# Reshaping a nanobody against thioredoxin

The target, bacterial thioredoxin TrxA: MVDYWAEWCGPCKMIAPVLDEVARDYQGKLKVCKLNIDENQDTPPKYGVRGIPTLMLFKDGNVEATKVGALSKSQLAAFLDANI

The starting nanobody (VHH), 122 residues long: QVQLQESGGGLVQAGGSLRLSCAVSGSVSHIVKMGWYRQAPGKQREFVASIKSDGSIKYRDSVKGRFTISRDNAKNTVYLQMNSLKPEDTAVYYCNAMLASKGTPGHSDWYWGQGTQVTVSS

The site includes the target's loop residues W8, I37 to E39, Q41, V49 to P53, G69 and A70, helical P11, D42, P45 and K46, and strand residue V68. The nanobody's CDR3 lies along W8 and the stretch around I52, while its other loops and framework mostly face D38, Q41 and D42. Numbering is sequential along each chain, not by an antibody scheme.

All structures and outcomes here are computed predictions about the interface, not measurements. Each variant is made from, and compared with, the best design so far, called the parent sequence. Replacements always name nanobody residues.

## K33->R and K58->R

Q: K33 in CDR1 forms a salt bridge with the target's D38 and a hydrogen bond to Q41, while K58 in CDR2 bonds to D38's backbone. Do arginines at both positions represent a predicted improvement in binding?

A: No; binding is predicted to be neither better nor worse. Both keep their links to D38. R33 trades the Q41 bond for one to I37's backbone, and R58 reaches E39, for no net gain. The parent sequence stays.

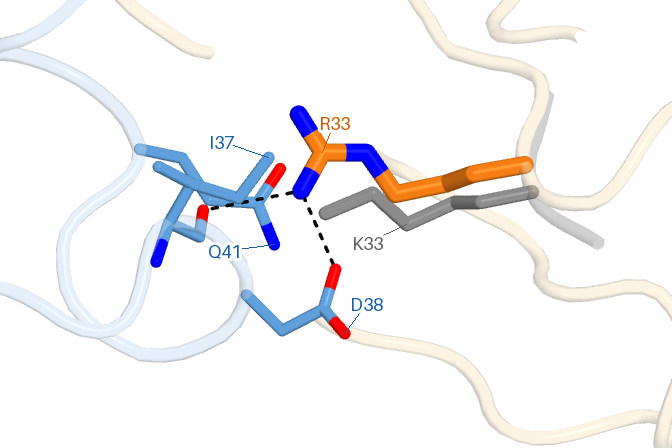
K33->R beside I37, D38 and Q41, with the old side chain gray, the new one orange and target residues blue. Throughout, dashed lines are the polar contacts of just the one model drawn; the text goes by what most predictions agree on, which may be fewer bonds.

## K58->V and G106->K

Q: K58 bonds to the target's D38 backbone, and G106 in CDR3 bonds backbone to backbone with A70. Can this variant out-bind the parent sequence in the model?

A: No, it ties. V58 gives up its bond and only grazes Q41, so that bond seems dispensable. K106 keeps the A70 link, which needs no side chain.

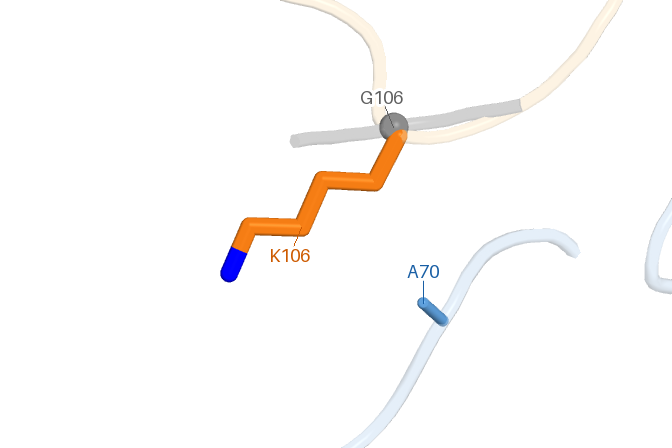
G106->K beside the target's A70.

## K52->E and S108->R

Q: K52 in CDR2 pairs with the target's D38. S108 in CDR3 rests against W8 and bonds to I52's backbone. Is this pair predicted to improve or worsen binding?

A: To worsen it greatly, leaving no dependable model of the complex. Glutamate may repel D38, and arginine may be crowded near W8, but the two effects cannot be separated.

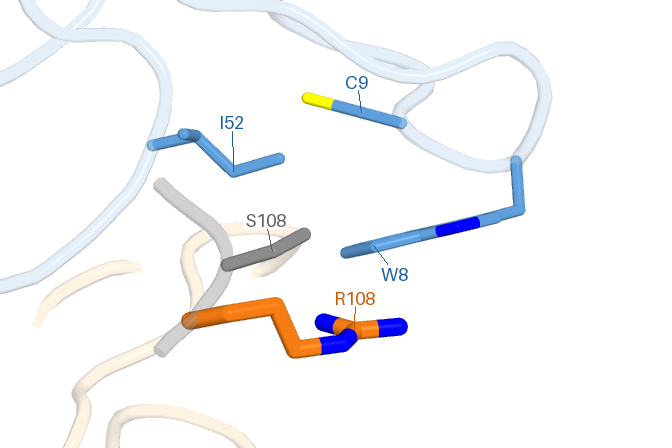
S108->R with the target's W8, C9 and I52.

## V32->L

Q: V32 in CDR1 leans on the target's W8. For predicted binding, is leucine an upgrade or a downgrade?

A: A downgrade, and the docking becomes uncertain. Both residues are hydrophobic, so leucine's longer shape may be the difficulty.

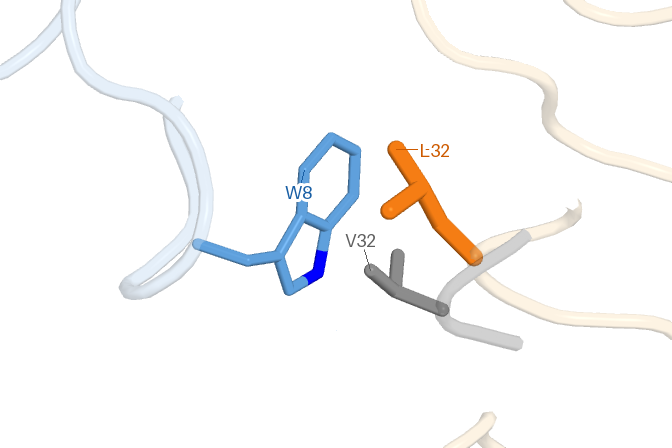
V32->L beside the target's W8.

## G106->D

Q: G106 meets the target's A70 through its backbone. Does aspartate here represent an improvement in modelled binding?

A: No; it comes out about level. The A70 bond survives, as it did with lysine, suggesting that this position tolerates either charge.

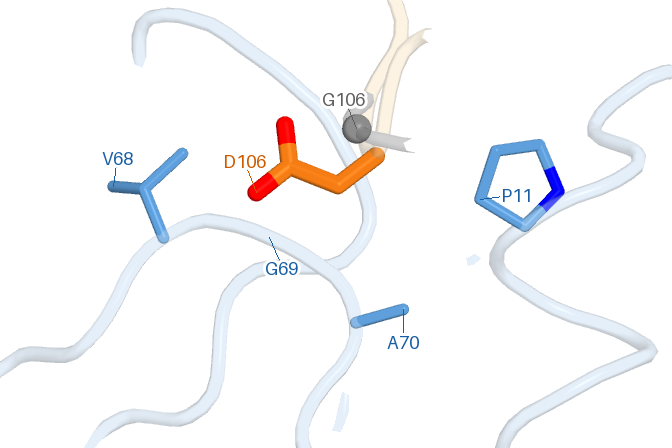
G106->D among the target's P11, V68, G69 and A70.

## W110->F

Q: W110 in CDR3 nestles among the target's I37, P44 and V49 to I52, and its backbone bonds to R50's. Is the phenylalanine variant expected to out-bind the parent sequence?

A: Yes, by a wide predicted margin, and it becomes the parent sequence. F110 keeps all those contacts except P44. The smaller ring probably sits more comfortably in this hydrophobic pocket: touching more residues need not mean fitting better.

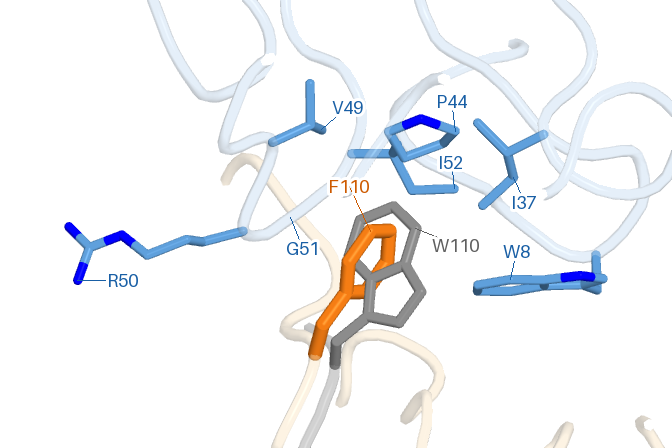
W110->F among the target's W8, I37, P44 and V49 to I52.

## S101->F and G106->L

Q: In CDR3, S101 touches the target's P11 and G106 bonds to A70. Do these larger, hydrophobic replacements improve or worsen predicted binding?

A: They worsen it. Yet F101 adds W8 and C9, L106 reaches P11, and the nanobody's P105 meets G69 to L71, while its H107 loses G69. The added bulk may push the loop into a less favorable position.

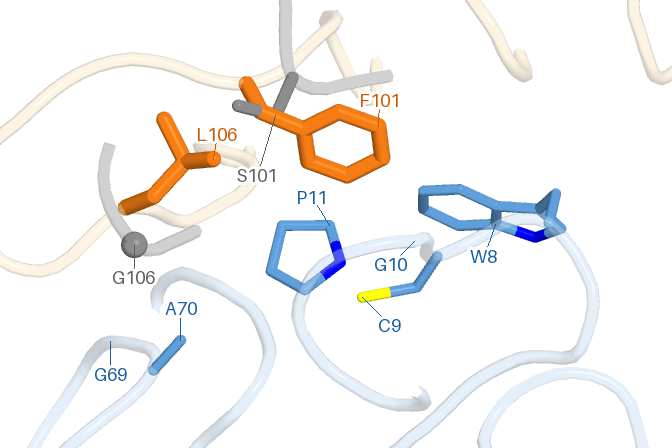
S101->F and G106->L near the target's W8 to P11, G69 and A70.

## S108->L and F110->W

Q: S108 lies against the target's W8 and bonds to I52's backbone, while F110 fills the pocket by I37. Is this variant a predicted upgrade or downgrade?

A: A large downgrade. L108 adds contact with C9 and W110 regains P44, but the nanobody's S101 and H107 lose P11 and G69. Restoring tryptophan undoes the earlier gain and could explain much of this, so leucine's share is unknown.

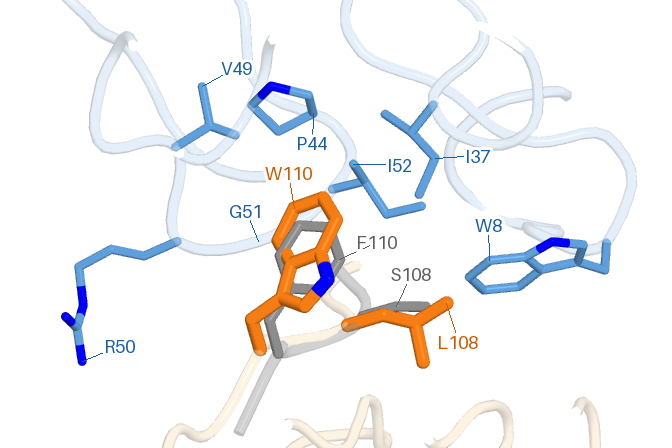
S108->L and F110->W with the target's W8, I37, P44 and V49 to I52.

## K33->R

Q: K33 holds the target's D38 and Q41. Does arginine alone, now alongside F110, represent a computed improvement?

A: No, a regression. R33 keeps both partners and adds I37's backbone, but the nanobody's K58 loses its bond to D38. The contacts do not clearly explain the decline, since that bond looked dispensable earlier.

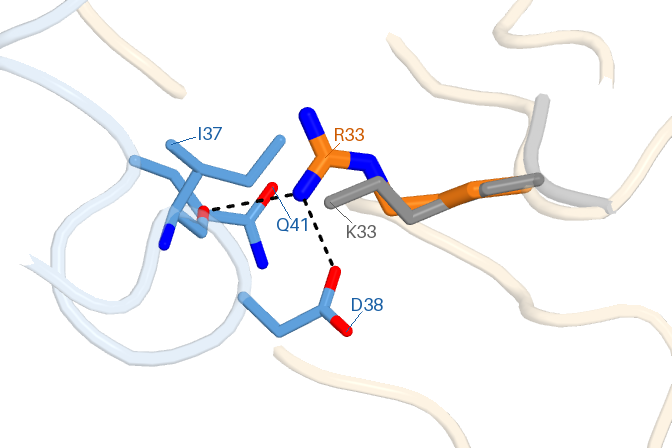
K33->R with the target's I37, D38 and Q41.

## K52->W and P105->R

Q: K52 forms a salt bridge with the target's D38, and P105 in CDR3 has no lasting contact. Can this variant out-bind the parent sequence in the prediction?

A: Yes, it can, and both replacements are carried forward. W52 lies against D38 and hydrogen-bonds to it, while R105 just brushes P11. The broad ring may make up for the lost charge, but neither replacement can claim the gain alone.

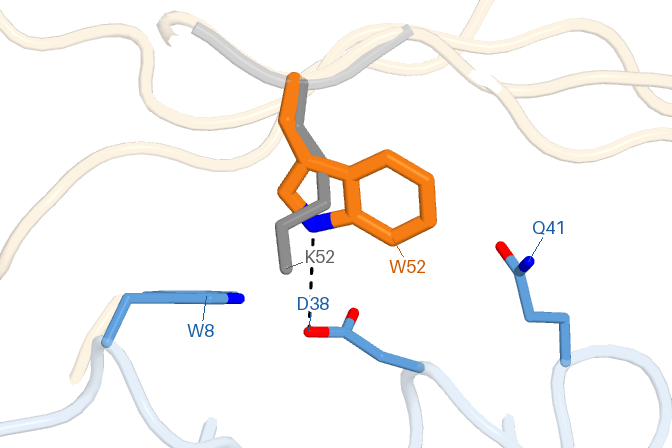
K52->W near the target's W8, D38 and Q41.

## L99->T and D109->L

Q: In CDR3, L99 skims the target's W8, and D109 skims R50 and G51. Is this pair expected to improve or worsen binding?

A: Neither; it looks neutral, and the parent sequence stays. The new residues remain just as peripheral, which probably explains why swapping their polarity matters little.

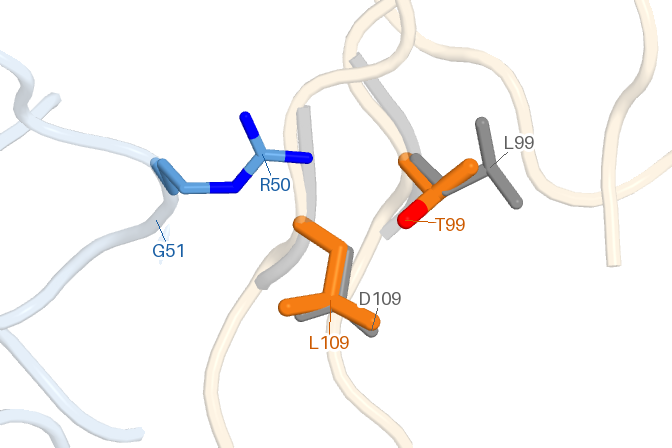
L99->T and D109->L, with the target's R50 and G51.

## K33->G and S50->Y

Q: K33 grips the target's D38 and Q41, and S50 in CDR2 also bonds to Q41. Is this variant an upgrade or a downgrade in modelled binding?

A: A steep downgrade, with no reliable placement on the target. Glycine cannot form the salt bridge, and tyrosine may be too bulky beside Q41; either could be responsible.

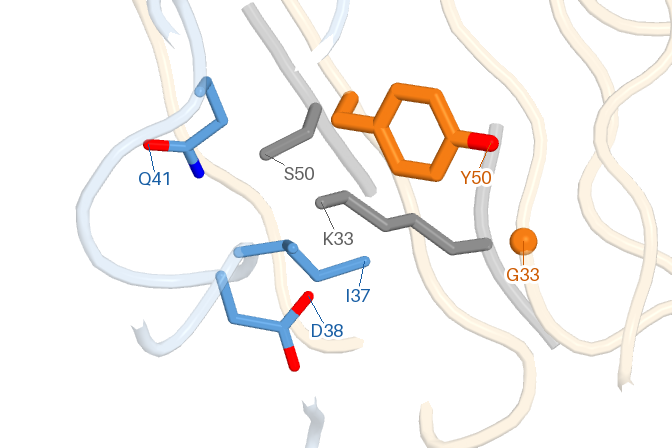
K33->G and S50->Y by the target's I37, D38 and Q41.

## F110->Q

Q: F110 sits among the target's I37 and V49 to I52. Does glutamine represent a predicted improvement?

A: No, a major regression. Q110 holds on only to R50, backbone bond included, and the nanobody's M98 loses I37. The backbone bond is apparently not enough without a nonpolar side chain filling the pocket.

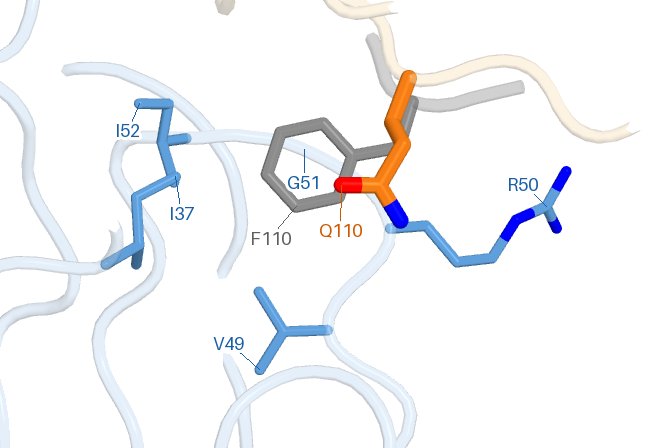
F110->Q among the target's I37 and V49 to I52.

## W52->L

Q: W52 covers the target's D38 and bonds to it. Is the leucine variant predicted to out-bind the parent sequence?

A: No, it ties, so tryptophan stays. L52 leaves D38 and only glances off W8, while the nanobody's H107 picks up G69. Bonding to D38 from this position therefore seems optional.

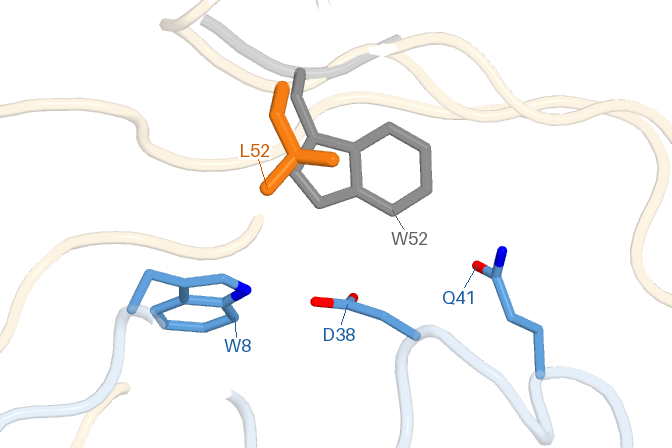
W52->L near the target's W8, D38 and Q41.

## S101->Y and F110->P

Q: S101 touches the target's P11, and F110 occupies the pocket and bonds to R50's backbone. Do these replacements improve or worsen computed binding?

A: They worsen it severely, and no trustworthy arrangement emerges. Proline lacks both the aromatic ring and a backbone NH, making it the likely cause, though tyrosine's bulk may contribute.

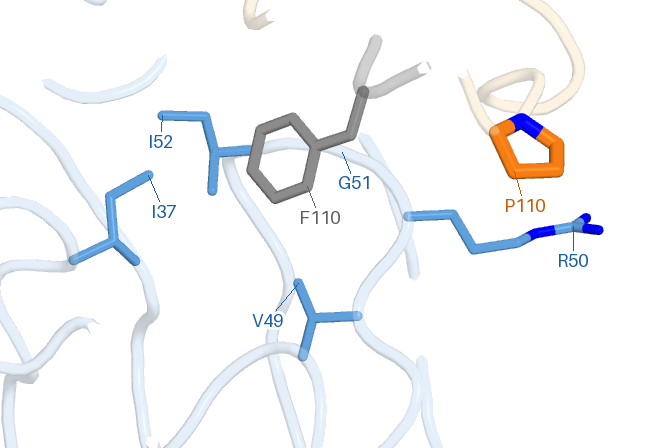
F110->P, laid onto the earlier design's pose, with the target's I37 and V49 to I52.

## K58->H

Q: K58 reaches the target's D38 backbone. Is histidine an expected upgrade or downgrade for binding?

A: A large downgrade, with the binding pose left in doubt. Losing the bond is a poor explanation, because valine lost it in a variant that tied. The ring may fit badly, but the cause is unclear.

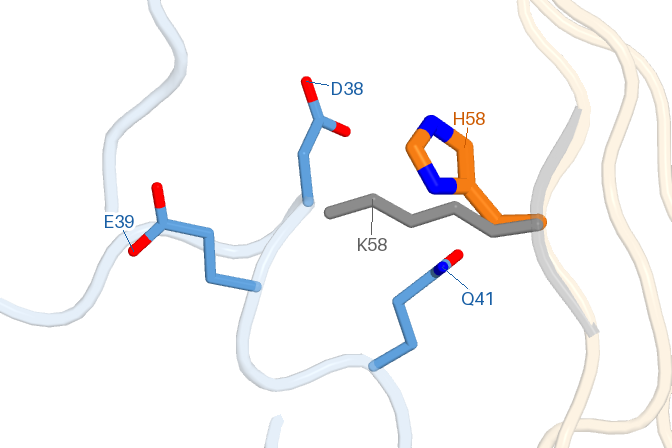
K58->H, laid onto the earlier design's pose, near the target's D38, E39 and Q41.

## S101->G

Q: S101 rests on the target's P11. Does glycine represent an improvement in predicted binding?

A: No; it is essentially unchanged, and serine stays. The P11 contact fades while the nanobody's H107 gains G69, suggesting that the serine side chain contributes little.

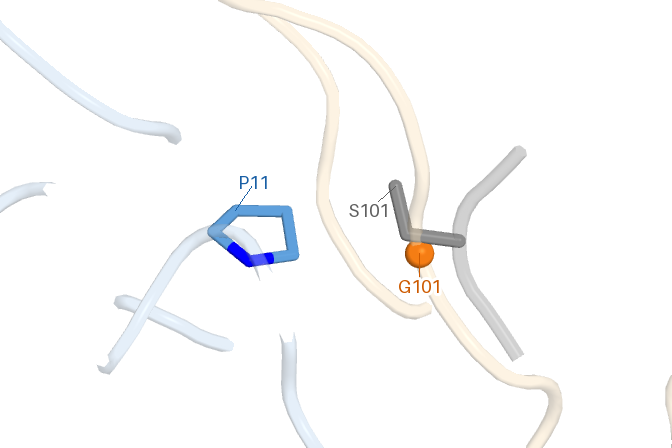
S101->G beside the target's P11.

## W52->N

Q: W52 lies against the target's D38 and shares a hydrogen bond with it. Can asparagine out-bind the parent sequence in the model?

A: No, it falls short. N52 finds no stable partner, and the nanobody's S50 loses its bond to Q41. Since leucine tied, nonpolar bulk may matter more here than the ability to hydrogen-bond.

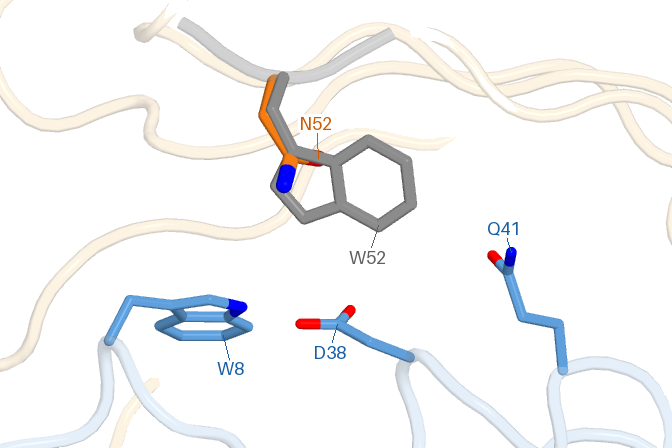
W52->N near the target's W8, D38 and Q41.

## H107->G and D109->N

Q: H107 in CDR3 leans against the target's V68, while D109 grazes R50 and G51. Is this pair predicted to improve or worsen binding?

A: To worsen it. G107 loses V68 and merely brushes I52 and P53, while N109 stays peripheral. As position 109 seemed tolerant earlier, losing histidine is the likelier cause.

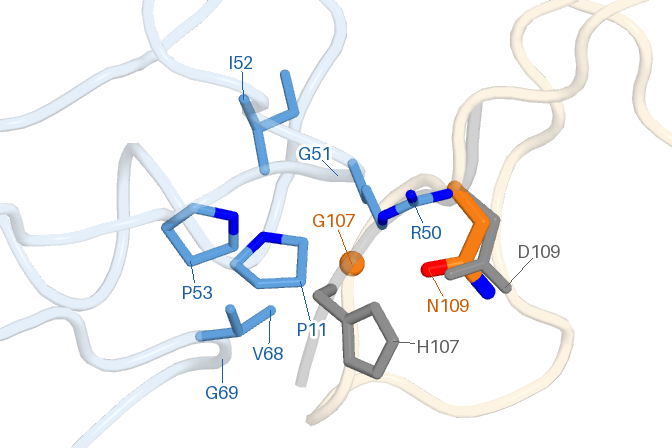
H107->G and D109->N among the target's P11, R50 to P53, V68 and G69.

## The resulting design

The best design overall carries K52->W, P105->R and W110->F: QVQLQESGGGLVQAGGSLRLSCAVSGSVSHIVKMGWYRQAPGKQREFVASIWSDGSIKYRDSVKGRFTISRDNAKNTVYLQMNSLKPEDTAVYYCNAMLASKGTRGHSDFYWGQGTQVTVSS

It is predicted to bind far better than the start, with moderate confidence in the modelled interface.

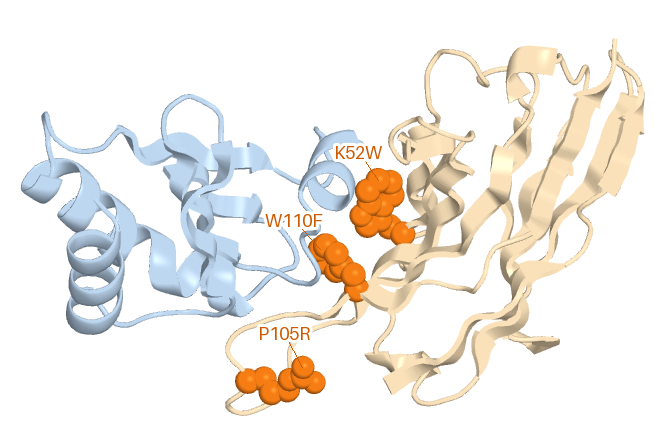
The whole final complex, with the target pale blue, the nanobody pale orange and the changed side chains as orange spheres.

## What this target wants

Above all, the predictions favor phenylalanine at nanobody position 110, in the pocket formed by the target's I37 and V49 to I52. Tryptophan and glutamine fare much worse there. Around this anchor, CDR3 makes backbone bonds from positions 106, 108 and 110 to the target's A70, I52 and R50. The models favor keeping V32 against the target's W8, and probably H107 against V68.

Facing the target's D38 and Q41, they favor K33, the small S50, and tryptophan or leucine at 52 over asparagine. The framework's Y37, F47 and R60 also engage Q41 and D42, though they go untested.

Positions 99 and 109 appear forgiving, and 106 accepts either charge. The predictions argue against histidine at 58 and, less certainly because these come only in pairs, against glutamate at 52, proline at 110 and bulky residues at 50, 101 or 108. On this surface, a good fit appears to matter more than added contacts.